# Matching an antibody Fv to ribosome hibernation promoting factor

The site on ribosome hibernation promoting factor from Gammaproteobacteria posed a problem of mixed chemistry. Across its strands, loops and helices, aromatic and aliphatic side chains lay among charged and polar ones. An antibody Fv had to cover the nonpolar surface while leaving the polar groups either a partner or access to water.

Target sequence: MQISVSGHHVQVTEAIEQYIHKKLGRLEKHFQPILSSQVVLTVDRNRQKAESTIHISGVEVFAEAESDNLYASIDKMSKKLDRKIIELKRKWVSKRHQGRQHNSE

Starting Fv: VH: QVQLVQSGAEVKKPGASVKVSCKGSGYTFTEYSMHWVRQAPGQRLEWIGEIYPTRGFARYNQKFKGRVTLTVDISASTAYMELSSLRSEDTAVYYCARVNYDLFAMDIWGQGTLVTVSS VL: DVVMTQSPLSLPVTPGEPASISCRSSQSLEGFLGLIFLNWYLQKPGQSPQLLIYGADQLASGVPDRFSGSGSGTDFTLKISRVEAEDVGVYYCMQLFGYPFTFGQGTKVEIK

Every complex structure, and every effect on binding judged from it, was computed rather than measured. Binder residues carry the label VH or VL, and numbering runs sequentially along each chain. Each variant was made from the best design so far and compared with it.

## 1. VH Y52I

With VH Y52I, the modelled interface deteriorated sharply. The CDR-H2 tyrosine had rested against target H55, G58, V59 and E60, spanning a short loop and its flanking strands. No reliable pose emerged for the variant, so its contacts are unknown. Isoleucine is hydrophobic, but its branched shape probably could not replace a flat ring. Tyrosine was retained.

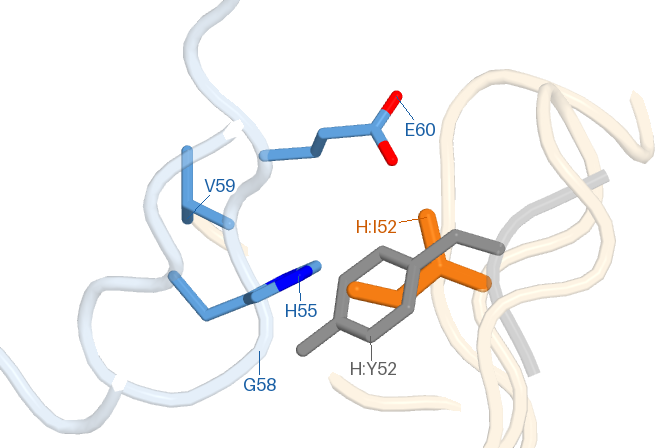
VH Y52I, with the old side chain in gray, the new one in orange and target H55, G58, V59 and E60 in blue. Dashes in these pictures mark polar contacts in a single prediction; only those that persist from model to model count as bonds in the text.

## 2. VH Y52V

VH Y52V gave a far poorer predicted binder and was dropped. Again the complex could not be modelled with confidence. Valine is shorter than isoleucine and also branches next to the backbone, so it was presumably no better able to span the patch from target H55 to E60.

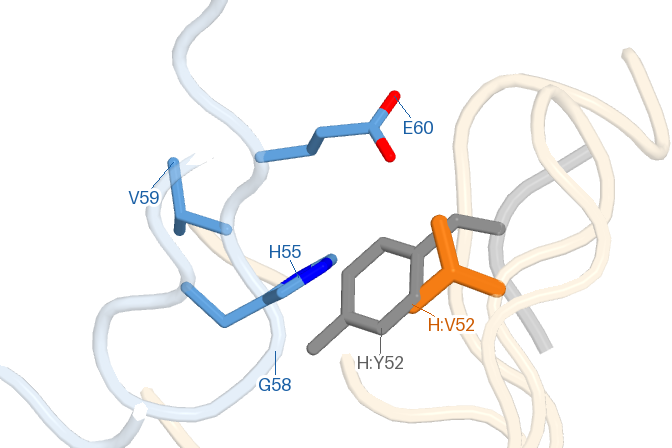
VH Y52V beside target H55, G58, V59 and E60.

## 3. VH Y101T

Predicted binding was essentially unchanged by VH Y101T. In CDR-H3, tyrosine had touched target V59 and E60, whereas threonine reached only V59. The ring and its contact with E60 therefore appeared dispensable in this setting. Without a gain, the starting design remained the best so far.

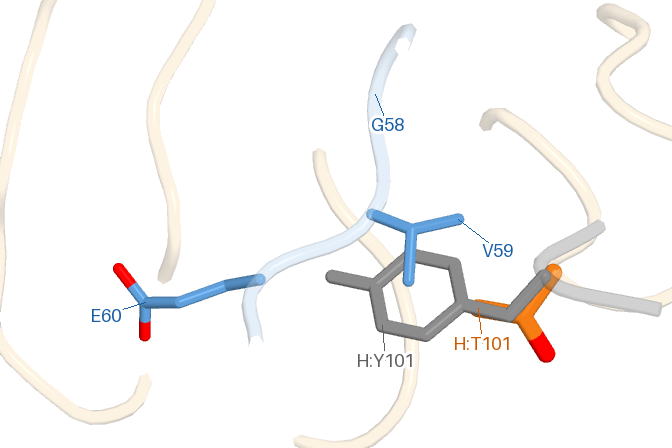
VH Y101T with target G58, V59 and E60.

## 4. VH Y52R

The calculation strongly disfavored VH Y52R. Arginine could in principle pair with target E60, one of the tyrosine's neighbors, but there was no dependable pose to show such a pairing. A flexible, charged chain seemed a poor substitute for a rigid ring, and the mutation was discarded.

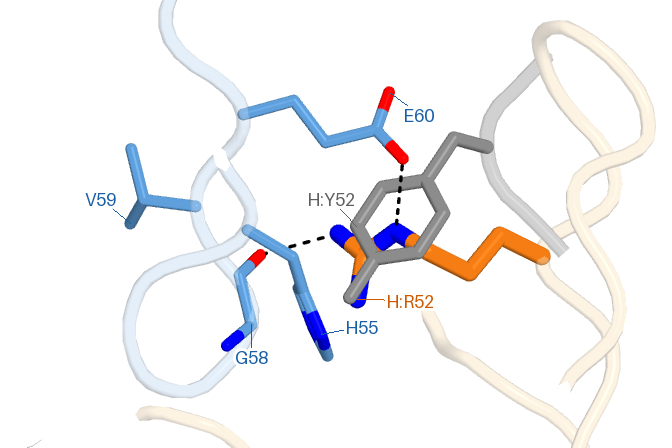
VH Y52R near target H55, G58, V59 and E60.

## 5. VH Y52S

VH Y52S made predicted binding much weaker and was also set aside. Serine kept a hydroxyl but lacked the ring that had covered target H55 and the nearby loop. Lost packing was the likely cause, although the variant's placement was too uncertain to confirm it.

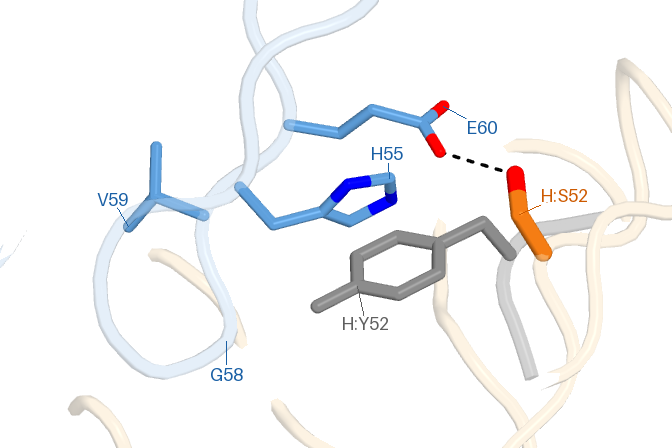
VH Y52S alongside target H55, G58, V59 and E60.

## 6. VL Y99K

A far poorer predicted binder resulted from VL Y99K. This CDR-L3 tyrosine had lain against target L35, and the lysine variant yielded no trustworthy pose. A leucine side chain cannot compensate a charge removed from water, which may explain why lysine suited the spot so badly. Tyrosine stayed.

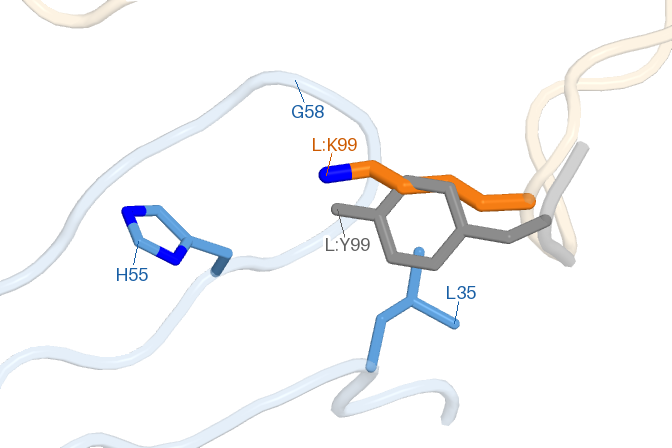
VL Y99K, superimposed on the earlier design's pose, with target L35, H55 and G58.

## 7. VL G34D

The modelled interface improved with VL G34D, and this variant became the best design so far. The CDR-L1 glycine had made no consistent contact, and aspartate only grazed target W92 and R96. Such marginal contacts do not explain the gain. The negative charge may have complemented the basic target helix from a distance, or replacing glycine may have restricted the loop's motion.

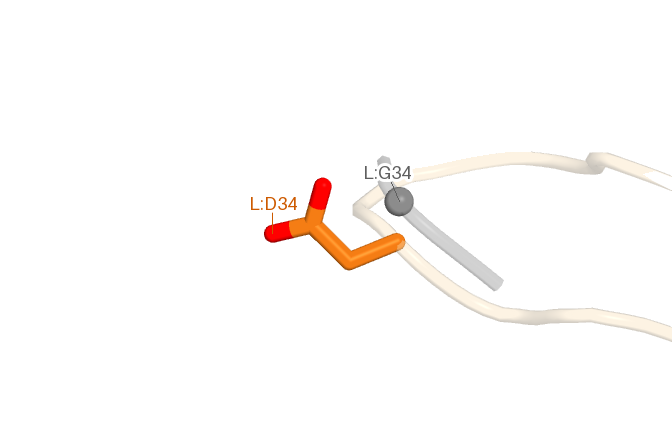
VL G34D, with no target residue near enough to be drawn.

## 8. VH F57Y

VH F57Y was favored by the calculation and was carried forward with VL G34D. Phenylalanine in CDR-H2 had contacted target Q38 and H55; tyrosine kept both and extended to T53. Elsewhere, VH Y101 gained a backbone hydrogen bond to target W92. The added hydroxyl plausibly suited this polar strand surface while preserving the ring's packing, though the new hydrogen bond may also have contributed.

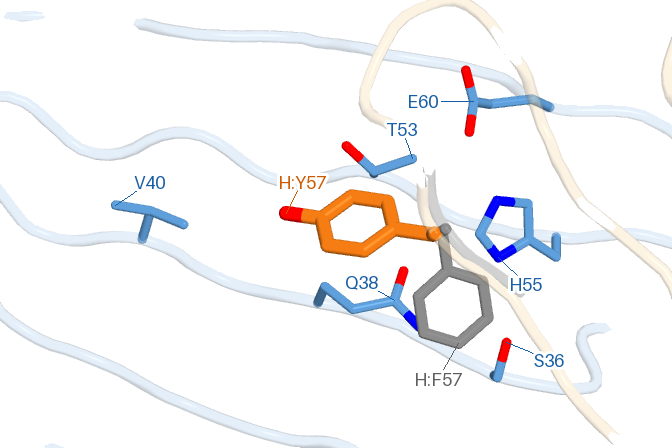
VH F57Y with target S36, Q38, V40, T53, H55 and E60.

## 9. VH Y52P

Predicted binding was far weaker with VH Y52P, which was not kept. The tyrosine had still covered target H55, G58, V59 and E60, but no convincing arrangement was found with proline. Besides removing the aromatic face, proline constrains the backbone and may have distorted CDR-H2.

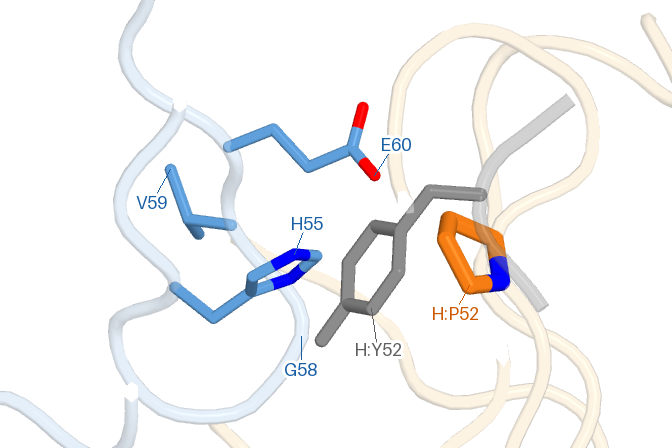
VH Y52P next to target H55, G58, V59 and E60.

## 10. VH R59Q

The calculation was largely indifferent to VH R59Q. At this CDR-H2 position, arginine and glutamine each formed a hydrogen bond with target Q2, suggesting that a polar group sufficed without a positive charge. VH Y57 gained a hydrogen bond to target Q38 but lost contact with T53, and VH D102 came against target K91. These shifts brought no net advantage, so arginine remained.

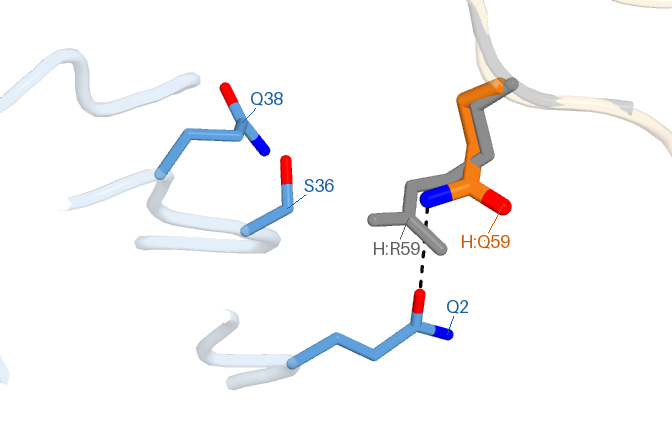
VH R59Q with target Q2, S36 and Q38.

## 11. VH Y101E

VH Y101E caused the modelled interface to deteriorate and was rejected. Glutamate kept the contact with target V59 and formed a salt bridge with K91, but lost tyrosine's packing against E60 and its backbone hydrogen bond to W92. Meanwhile, VL L35 met target F31, and VL Q58 parted from target R96. The new ion pair may not have repaid the cost of desolvating a carboxylate close to the acidic target E60.

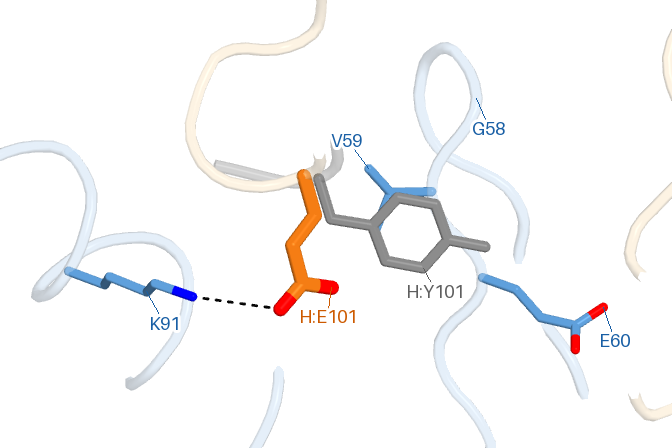
VH Y101E among target G58, V59, E60 and K91.

## 12. VL L33F

Predicted binding grew stronger with VL L33F, which joined VL G34D and VH F57Y in the best design so far. The CDR-L1 leucine had touched target K89 and V93. Phenylalanine kept K89 and, in place of V93, engaged target F31, I85 and W92.

Neighboring VL F32 gained target P33 and I56 while leaving K89, and VH D102 shifted from target K95 to K91. The larger ring probably fitted the hydrophobic patch between loop and helix more fully, with the aromatic target residues offering favorable partners.

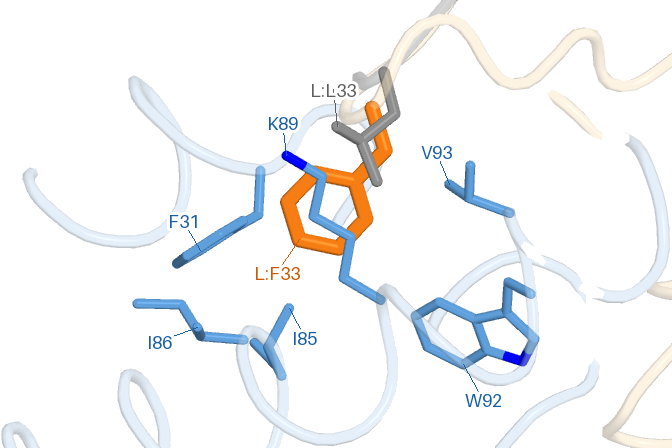
VL L33F with target F31, I85, I86, K89, W92 and V93.

## 13. VH Y101L

VH Y101L produced a poorer predicted binder and was not adopted. Leucine preserved the contact with target V59 and the backbone hydrogen bond to W92, but no longer reached E60. VH S33 gained packing against target G58, and VH D102 a backbone hydrogen bond to target R96.

Threonine had also lost E60 without penalty, albeit in an earlier design, so the contacts leave this result unexplained. The particular shape or polarity of the side chain may have mattered.

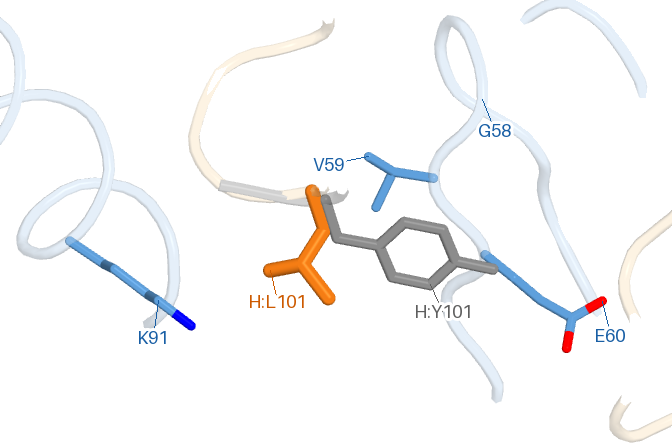
VH Y101L beside target G58, V59, E60 and K91.

## 14. VL L96S

The calculation disfavored VL L96S, and leucine was kept in CDR-L3. Serine maintained the backbone hydrogen bond to target S57 but lost the packing against it. VH F104 also left target S57, VL F32 left target P33, and VH Y101 lost its hydrogen bond to target W92.

New contacts of VH R55, VL F33 and VL Y54 with target T53, I86 and W92, respectively, did not compensate. Leucine's bulk seemed to support the fit of both chains around the target loop.

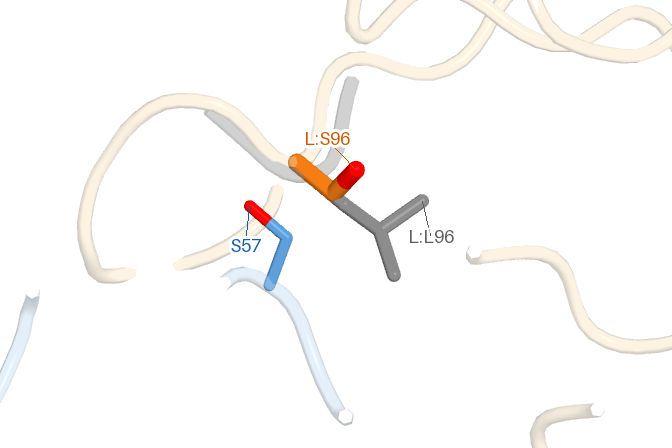
VL L96S next to target S57.

## 15. VH R55K

VH R55K left predicted binding about the same. Both side chains lay against target F62 from CDR-H2, but the salt bridge moved from target E60 with arginine to E51 with lysine. Either long, basic residue could apparently find an acidic partner here. The best design so far kept arginine.

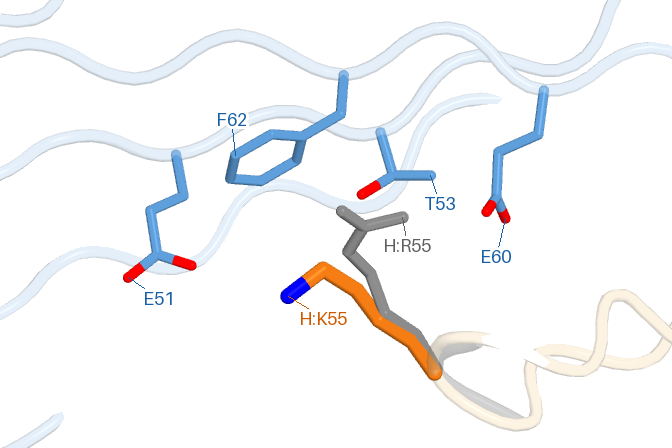
VH R55K with target E51, T53, E60 and F62.

## 16. VH Y52F

The modelled interface held steady with VH Y52F. Phenylalanine reproduced tyrosine's contacts with target H55, G58, V59 and E60. Set against the large losses with isoleucine, valine, arginine, serine and proline, this implied that the aromatic ring mattered and the hydroxyl added little. With nothing gained, tyrosine remained.

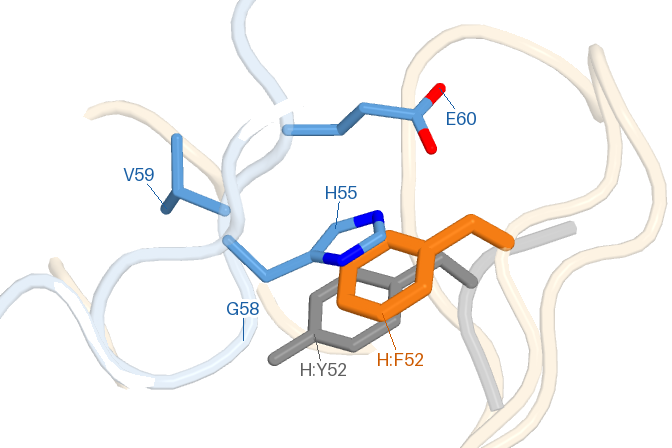
VH Y52F against target H55, G58, V59 and E60.

## The resulting design

The best design overall combined VL G34D, VH F57Y and VL L33F, and was a far better predicted binder than the starting Fv.

Final Fv: VH: QVQLVQSGAEVKKPGASVKVSCKGSGYTFTEYSMHWVRQAPGQRLEWIGEIYPTRGYARYNQKFKGRVTLTVDISASTAYMELSSLRSEDTAVYYCARVNYDLFAMDIWGQGTLVTVSS VL: DVVMTQSPLSLPVTPGEPASISCRSSQSLEGFFDLIFLNWYLQKPGQSPQLLIYGADQLASGVPDRFSGSGSGTDFTLKISRVEAEDVGVYYCMQLFGYPFTFGQGTKVEIK

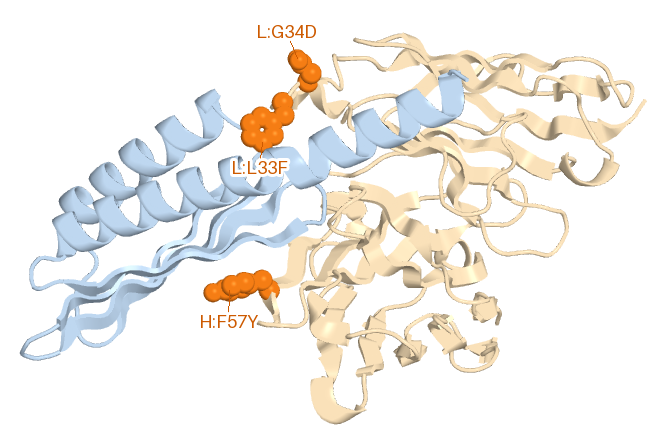
The whole final complex, with the target in pale blue, the binder in pale orange and the side chains that differ from the start as orange spheres.

## What the target asks of a binder

The predictions favored aromatic faces over the target's strands and loops. VH 52 called for tyrosine or phenylalanine against target H55 and G58 to E60, while VH 57 did better with tyrosine on the adjoining polar surface. At VL 33, phenylalanine was preferred to leucine beside target F31, I85 and W92. VL Y99 on target L35 and VL L96 on target S57 also appeared to carry the interface, although each was tested against only one alternative.

The polar positions examined allowed more freedom: VH 55 accepted arginine or lysine, and VH 59 arginine or glutamine. Aspartate was favored over glycine at VL 34 despite little direct contact.

The calculations argued against nonaromatic residues at VH 52, lysine at VL 99, serine at VL 96, and glutamate or leucine at VH 101, where threonine was tolerated. Overall, they favored preserving and extending well-fitted packing, and a new salt bridge or hydrogen bond was no guarantee of stronger predicted binding.